Side chains at the interface of a nanobody and an MT0933-like antitoxin

The starting design was a 126-residue nanobody whose three binding loops, the CDRs, lay against a mostly helical surface of an MT0933-like antitoxin protein from Micromonosporaceae. All structures and binding effects described here were computed, not measured.

Target sequence: MGDSGAEPPAPPHDGEVEMGNRDQLHDLRQQAHNAGIEGNSKMTEEQLRKALHKVGKGEQPEMAKHEAKR

Starting nanobody: EVQLVESGGGLVQPGGSLRLSCAASGFLLSYNFMSWVRQAPGKGLEWIGRIDLDGDTNYNPSLKSLVTISRDNSKNTLYLQMNSLRAEDTATYYCARIFLGYDSSSGYNYFSMGYWGQGTTVTVSS

Computed backbone of the complex, before any changes:
């Protein structure tokens, strides 16, 4: 397999033009999961966004989560 | 369905400026990390920079004086402003949806390429 591994996955919900708030929160939780942020299902959207920002700047996920929950 | 469509490329003189656009559909820019990359003819991909969910940016240190990434959430459009262009900036420019990961064994975060557009070509020539 010579692919870069960047091929897009086939989404299960083809034809969705606009995502609702529930879909956006699910997406943020998946991103948080991939970023190592534990307990992400119990975090609000605001907390998820703050934690993702901090991990994206190089903070450890546990510290980012702690700071985002303040 | 996720789509990214770059535009705004073209021929520009050395020392000139150009703003590229990336129209996104199927997802919201404000809920995702986004990046610009470029590929000069016969070369590999070069990372330009990224923008986070809240608009904070990070740039390739070798390019940061020449580029600015911004977005307009109401239009779901990402922008790359380039200034003081040189012949070496001739490339195909791509916007990309990227994903943040964390490797607990190494303790480092990383970004991986998810989806990217077909690109827009910039030619810098007198």
């Amino acid at each position: 397999m010579g692919d870069s591994g960047a091929e897009p996955p086939a989404p299960p919900h083809d034809g969705e033009v606009e995502m609702g708030n529930r879909d956006q929160l699910h997406d943020l939780r998946q991103q948080a999961h991939n970023a190592g942020i534990e307990g992400n299902s119990k975090m609000t959207e605001e907390q998820l966004r703050k934690a993702l920002h901090k991990v994206g700047k190089g903070e450890q996920p546990e510290m980012a989560k702690h700071e985002a929950k303040r | 369905e996720v789509q990214l469509v770059e535009s705004g490329g073209g021929l520009v003189q050395p020392g000139g400026s150009l703003r590229l656009s990336c129209a996104a559909s199927g997802f919201l820019l404000s809920y995702n990390f986004m990046s610009w990359v470029r590929q000069a003819p016969g070369k590999g991909l070069e990372w330009i920079g990224r923008i986070d969910l809240d608009g904070d940016t990070n740039y390739n240190p070798s390019l940061k004086s020449l580029v600015t990434i911004s977005r307009d959430n109401s239009k779901n459009t990402l922008y790359l402003q380039m200034n003081s262009l040189r012949a070496e900036d001739t490339a195909t420019y791509y916007c990309a949806r990227i994903f943040l990961g964390y490797d607990s064994s190494s303790g480092y975060n990383y970004f991986s390429m998810g989806y990217w557009g077909q690109g827009t070509t910039v030619t810098v020539s007198s």

Numbering runs sequentially along each chain, without an antibody scheme. In CDR1, Y31 lay against target Q24, L28 and E45. CDR2 met target R49, H53 and G56. In CDR3, L100 rested on target A35, V55 and G56, while Y102 reached target N34, Q60 and P61. Each trial was compared with the best design so far, called the reference.

Trial 1 replaced R with W at position 50 in CDR2, where the arginine hydrogen-bonded to the backbone of target G56. The change was predicted to hurt binding. Tryptophan lay against G56 without that bond, and the nanobody shifted, suggesting that the rigid ring fitted less well than the flexible arginine.

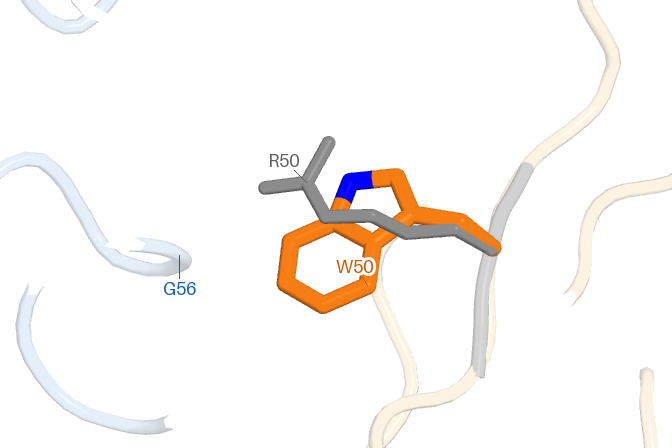
R to W at position 50 beside target G56, with the old side chain gray, the new one orange and the target blue. Throughout, dashed lines are the polar contacts of just the one model drawn; some don't hold up in repeat predictions, and the text doesn't count them.

Trial 2 made two CDR3 replacements, F to Q at position 99 and G to F at position 101. The phenylalanine had no steady contact, and the glycine only grazed target N34 and A35. The variant was predicted to associate more readily and became the reference. In a shifted pose, both new side chains lay against target N34, and binder N58 hydrogen-bonded to target K57. Covering N34 probably helped, though neither replacement could be credited alone.

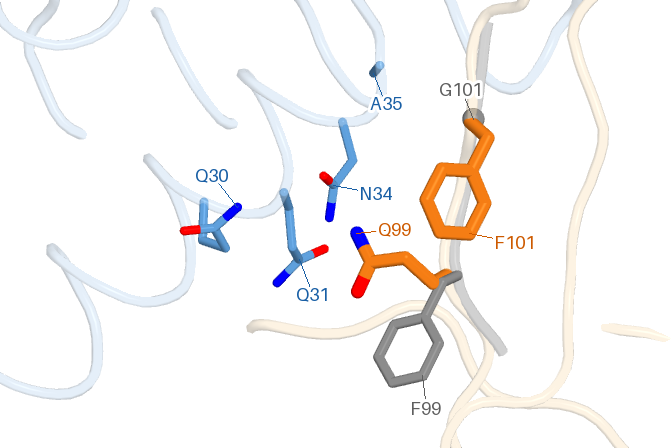
F to Q at position 99 and G to F at position 101, near target Q31, N34 and A35.

Trial 3 replaced D with L at position 54 in CDR2, where the aspartate formed a salt bridge with target R49. Predicted affinity went up, and L54 joined Q99 and F101 in the reference. The pose shifted, leucine settled against target H53, and binder N58 lost its bond to target K57. Exposed salt bridges often contribute little because both charges must shed water, so nonpolar contact with the histidine ring may have been worth more.

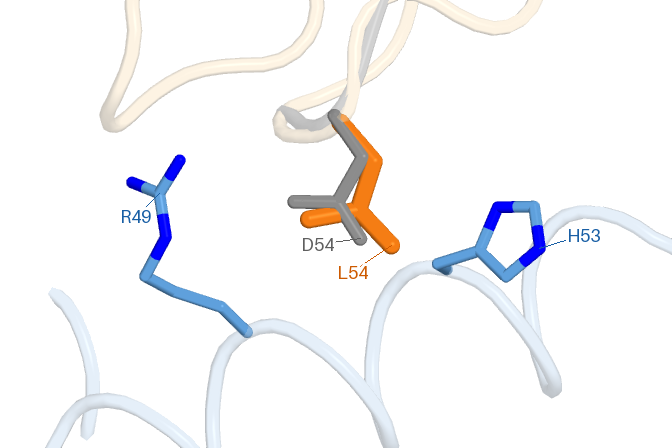
D to L at position 54, beside target R49 and H53.

Trial 4 combined S to E at position 112 with Y to A at position 115, both in CDR3. The serine had no steady partner, and the tyrosine brushed target P9. The pair was predicted to be neutral for binding and was not kept. Neither new residue held a contact, consistent with positions outside the main interface.

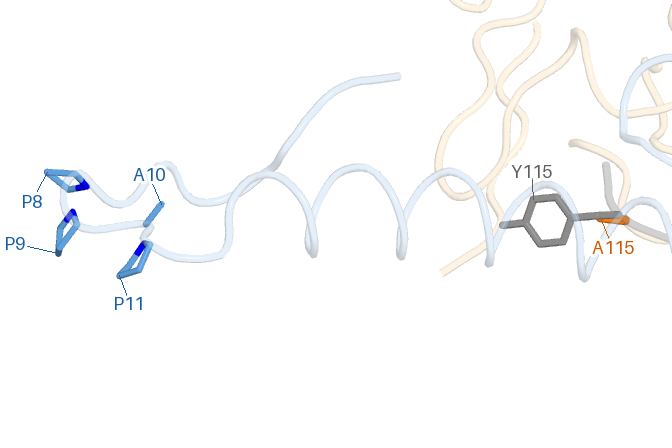
Y to A at position 115, near target P8, P9, A10 and P11.

Trial 5 changed D to Y at position 56, F to S at position 101 and Y to H at position 102. The aspartate had touched target H53, the phenylalanine N34, and the tyrosine N34, A35, Q60 and P61. The variant was expected to associate about as readily as the reference, which stayed. Binder Y56 still met target H53, but S101 made only glancing contact, and H102 lost target Q60 while keeping its backbone bond to N34. New contacts from binder N109 and F111 may have offset the losses.

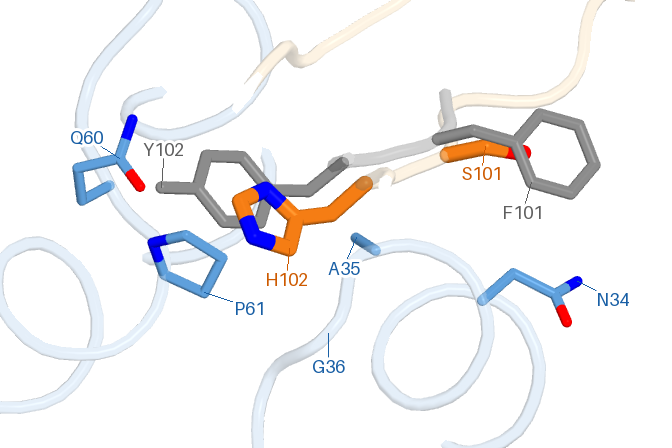
F to S at position 101 and Y to H at position 102, near target N34, A35, Q60 and P61.

Trial 6 replaced G with L at position 114, a CDR3 site with no steady contact. Computed affinity held steady, and the glycine stayed. Leucine only skimmed target H13. The shifted pose added polar contacts, including a salt bridge from binder R97 to target D27, a reminder that extra contacts need not improve a prediction.

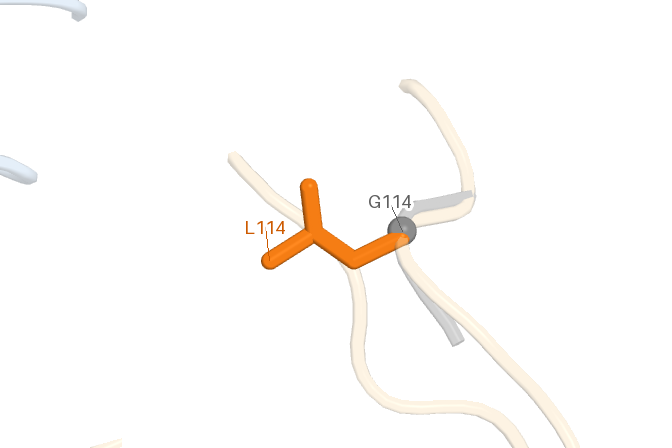
G to L at position 114, with no target residue close enough to be drawn.

Trial 7 paired L to I at position 100 with F to I at position 111. The leucine sat on target A35, V55 and G56, while the phenylalanine grazed G56. The change was predicted to hurt binding. Binder I100 touched the patch only lightly, and I111 had no steady contact. Isoleucine branches nearer the backbone than leucine and may have fitted this shallow surface poorly, although position 111 could also have contributed.

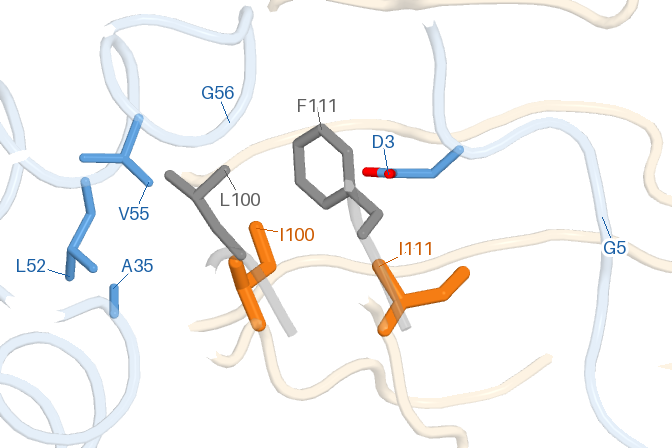
L to I at position 100 and F to I at position 111, with target A35, L52, V55 and G56.

Trial 8 replaced Y with N at position 31. The tyrosine lay against target Q24, L28 and E45, hydrogen-bonding to E45 and, through its backbone, to Q31. The variant was predicted to associate about as readily as the reference and was set aside. Asparagine kept the contact with target L28 and the backbone bond, and added a hydrogen bond to target R49, which perhaps compensated for the missing ring.

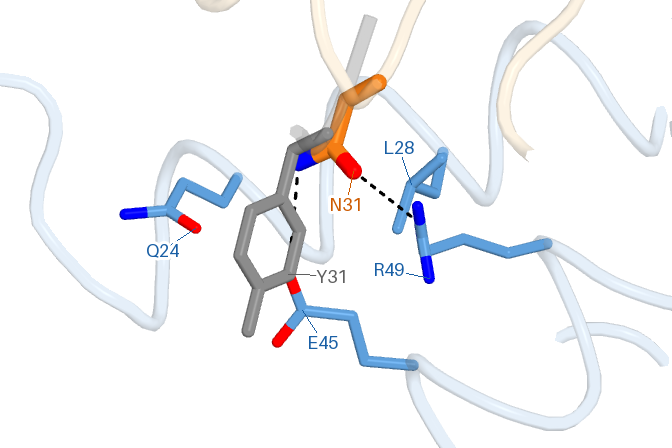
Y to N at position 31, among target Q24, L28, E45 and R49.

Trial 9 changed L to M at position 100, the residue covering target A35, V55 and G56. Modelled affinity held steady, so leucine remained. In a shifted pose, methionine lay on target L52, V55 and G56. A flexible nonpolar chain of similar size could apparently do the same job.

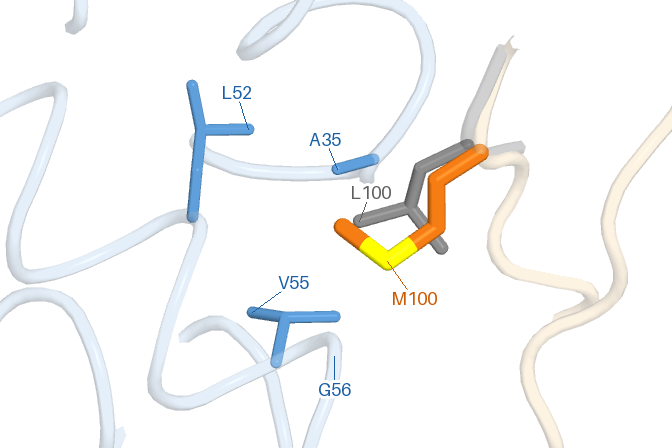
L to M at position 100, beside target A35, L52, V55 and G56.

Trial 10 changed S to E at position 30, Q to F at position 99 and L to A at position 100. The serine backbone bonded to target R49, the glutamine by now only brushed target N34, and the leucine covered its nonpolar patch. Together the replacements were predicted to hurt binding. Binder E30 kept the backbone bond and F99 met target Q31, but A100 no longer reached target V55 or G56. The shortened side chain was a likely cause, though it was not tested alone.

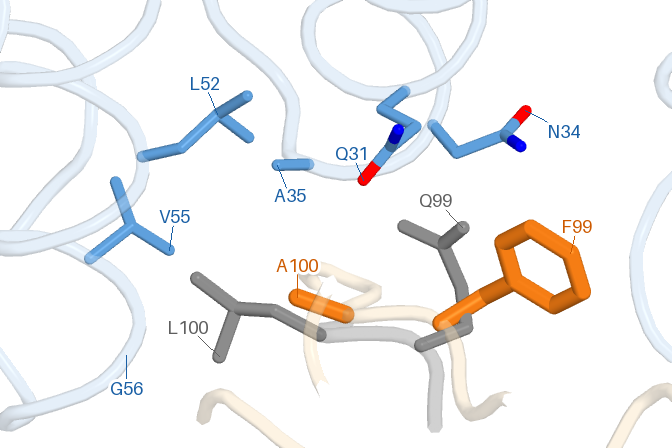
Q to F at position 99 and L to A at position 100, near target Q31, N34, A35 and V55.

Trial 11 combined Y to N at position 31, Q to L at position 99 and G to V at position 114. The tyrosine had covered target Q24, L28 and E45, the glutamine had grazed N34, and the glycine had no partner. The variant was expected to associate about as readily as the reference and was not kept. Binder N31 hydrogen-bonded to target E45 and R49, L99 met target Q31, and V114 stayed free. Gains and losses in the shifted pose seemed to balance.

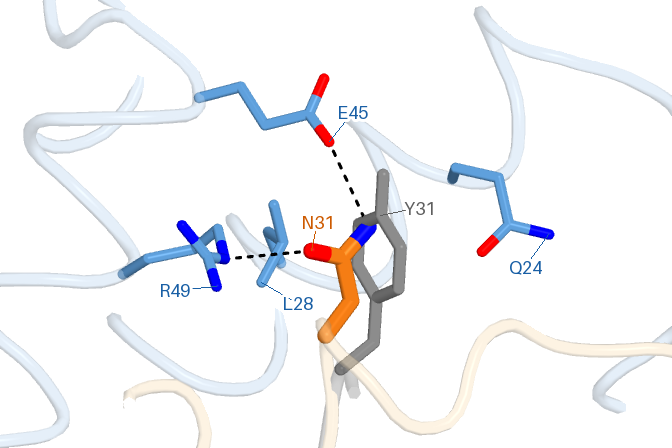
Y to N at position 31, with target Q24, L28, E45 and R49.

Trial 12 replaced S with F at position 30 in CDR1, whose backbone bonded to target R49. Predicted affinity held steady, and the serine stayed. Phenylalanine preserved the bond and also leaned on R49. The useful contact here probably came from the main chain, since serine, glutamate and phenylalanine all made it.

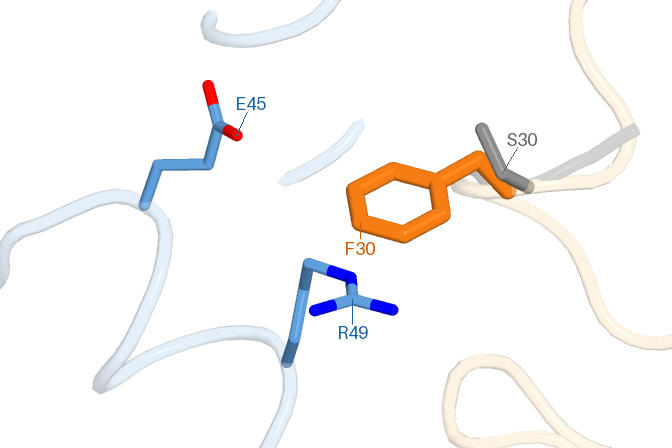
S to F at position 30, beside target E45 and R49.

Trial 13 changed N to S at position 32, L to F at position 100 and G to R at position 114. The asparagine had brushed target Q31, the leucine had covered A35, V55 and G56, and the glycine had been free. The combination was predicted to hurt binding greatly. Binder F100 retained only target V55, while S32 and R114 held no contacts. The pose shifted, and binder G107 and N109 lost hydrogen bonds to target Q60 and V55. The bulky ring may have displaced CDR3, but its effect was not isolated.

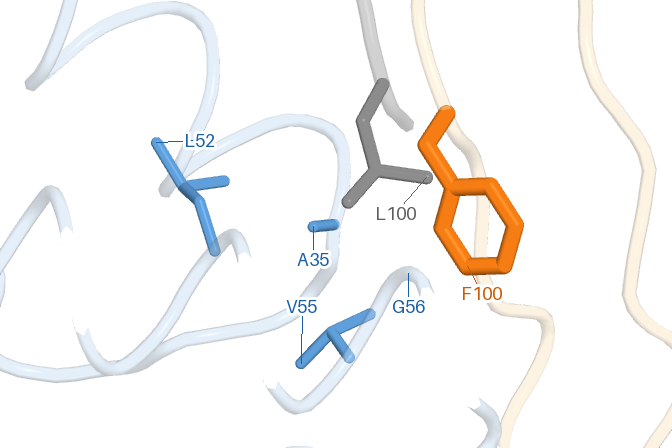
L to F at position 100, beside target A35, L52, V55 and G56.

Trial 14 changed Y to A at position 31, R to S at position 50 and Y to M at position 115. Binder Y31 had covered target Q24, L28 and E45, whereas R50 and Y115 only grazed target G56 and P9 in this reference. The variant was predicted to associate less readily. Alanine kept target Q24 and the backbone bond but lost L28 and E45; serine skimmed target M1, and methionine met P12. The losses at position 31 offered a plausible, unproven explanation.

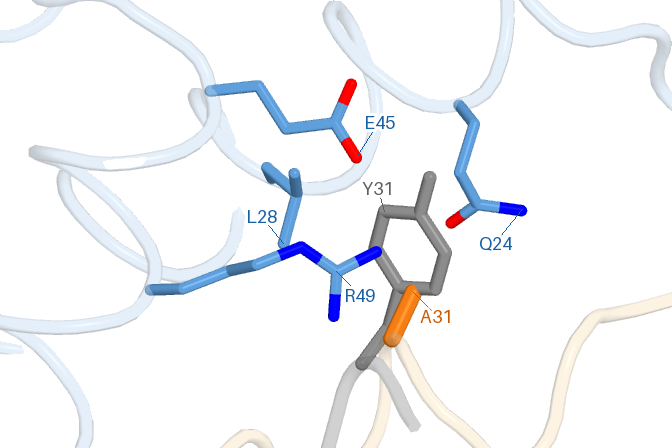
Y to A at position 31, among target Q24, L28, E45 and R49.

Trial 15 paired L to V at position 29 with G to V at position 114, neither of which had a steady contact. Computed affinity held steady, leaving the reference unchanged. Although the pose shifted, neither valine engaged the target, which probably explained the indifference.

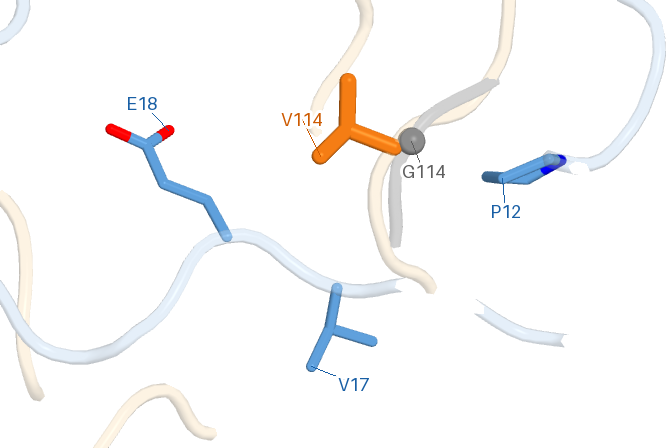
G to V at position 114, with target P12, V17 and E18.

Trial 16 replaced L with G at position 100, removing the side chain that lay on target A35, V55 and G56. The change was predicted to hurt binding greatly. The complex could not be modelled reliably, so no new contacts could be read. This single replacement showed the importance of the position, presumably because glycine both gave up nonpolar contact and loosened the loop.

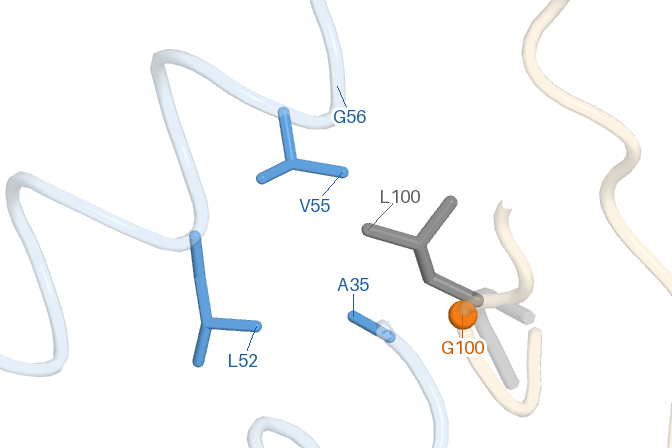
L to G at position 100, with target A35, L52, V55 and G56.

Trial 17 changed Y to H at position 31, where the tyrosine touched target Q24, L28 and E45. The variant was expected to associate about as readily as the reference, and tyrosine stayed. Histidine still lay on target L28 and E45 and kept the hydrogen bonds to E45 and Q31, so a smaller polar ring appeared sufficient.

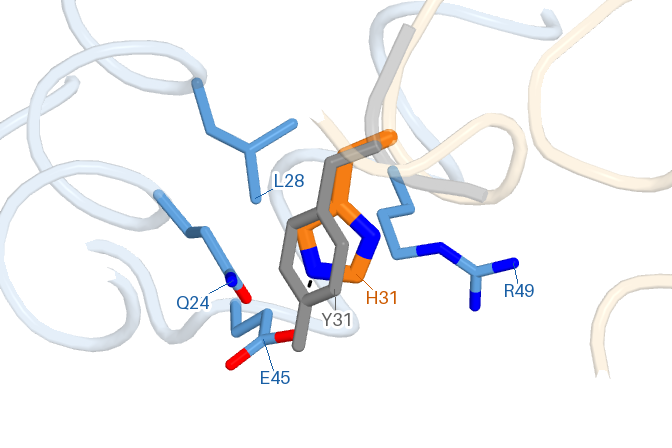
Y to H at position 31, among target Q24, L28, E45 and R49.

Trial 18 combined N to S at position 32 with Q to F at position 99, residues that had lightly touched target Q31 and N34, respectively. Predicted affinity held steady, and neither was kept. Serine had no steady contact, and phenylalanine only brushed target Q31. Their harmlessness here supported the inference that position 100 drove the losses in trials 10 and 13.

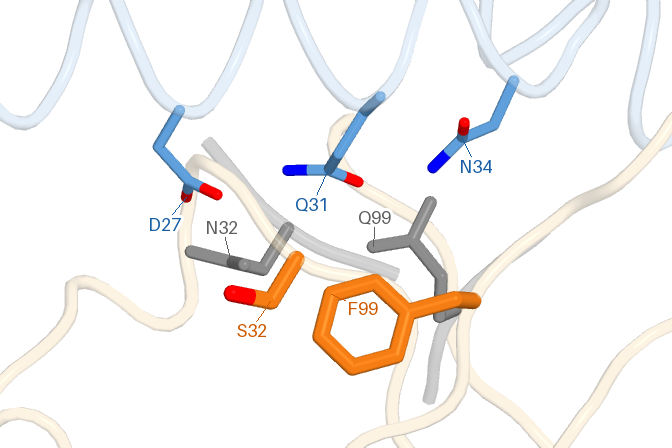
N to S at position 32 and Q to F at position 99, near target D27, Q31 and N34.

Trial 19 changed N to Y at position 32, N to D at position 58 and Y to W at position 102. Binder N32 had grazed target Q31, N58 had no steady partner, and Y102 had touched target N34, A35, Q60 and P61. The change was predicted to help binding, and all three were kept. Binder Y32 lay on target D27 and Q31 and hydrogen-bonded to D27, while D58 formed a salt bridge with target K57. Tryptophan gave up the hydrogen bond to target Q60 but kept the other contacts and extended to E59. Broader aromatic coverage and charge pairing could both have contributed.

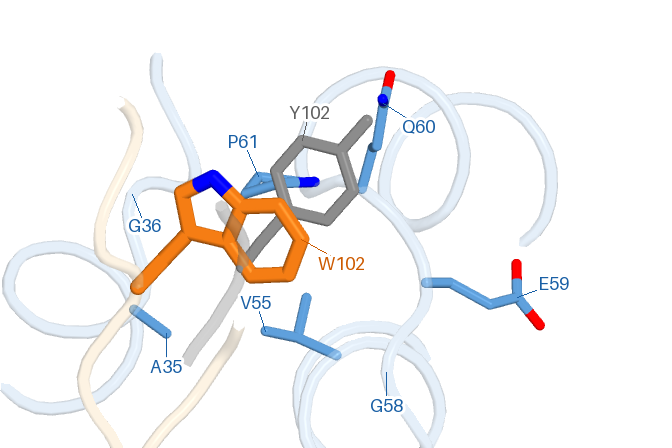
Y to W at position 102, beside target A35, E59, Q60 and P61.

That variant was the best overall and was predicted to bind far better than the start. It carried Y32, L54, D58, Q99, F101 and W102.

Final nanobody: EVQLVESGGGLVQPGGSLRLSCAASGFLLSYYFMSWVRQAPGKGLEWIGRIDLLGDTDYNPSLKSLVTISRDNSKNTLYLQMNSLRAEDTATYYCARIQLFWDSSSGYNYFSMGYWGQGTTVTVSS

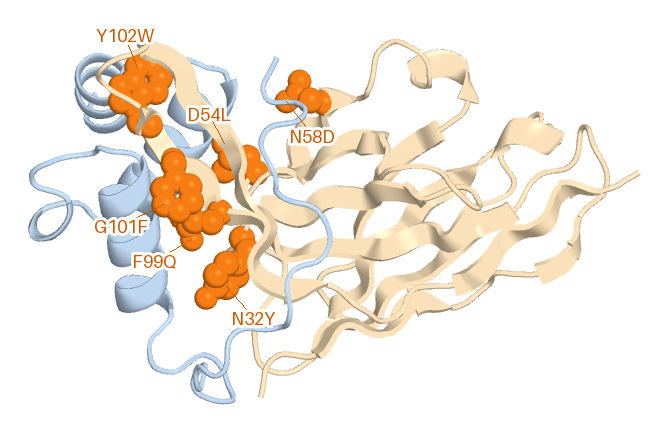
The final complex, with the target pale blue, the binder pale orange and the side chains that differ from the start as orange spheres.

The predictions favored, most clearly, a medium-sized nonpolar side chain at binder position 100, leucine or methionine, lying over target V55 and G56. Glycine there was very costly, and isoleucine, alanine and phenylalanine each appeared only in combinations that fared worse. Position 31 accepted tyrosine, histidine or asparagine, all able to touch target L28 while hydrogen-bonding to a nearby charged residue. At position 54, leucine against target H53 was preferred to a salt-bridging aspartate, while tryptophan at position 50 was disfavored.

With support only from grouped replacements, the predictions also favored Q99 and F101 around target N34, tyrosine at position 32 by target D27, an acid at position 58 facing target K57, and a large aromatic at position 102 over target A35 and E59 to P61. They offered little reason to alter binder positions 29, 30, 112, 114 or 115.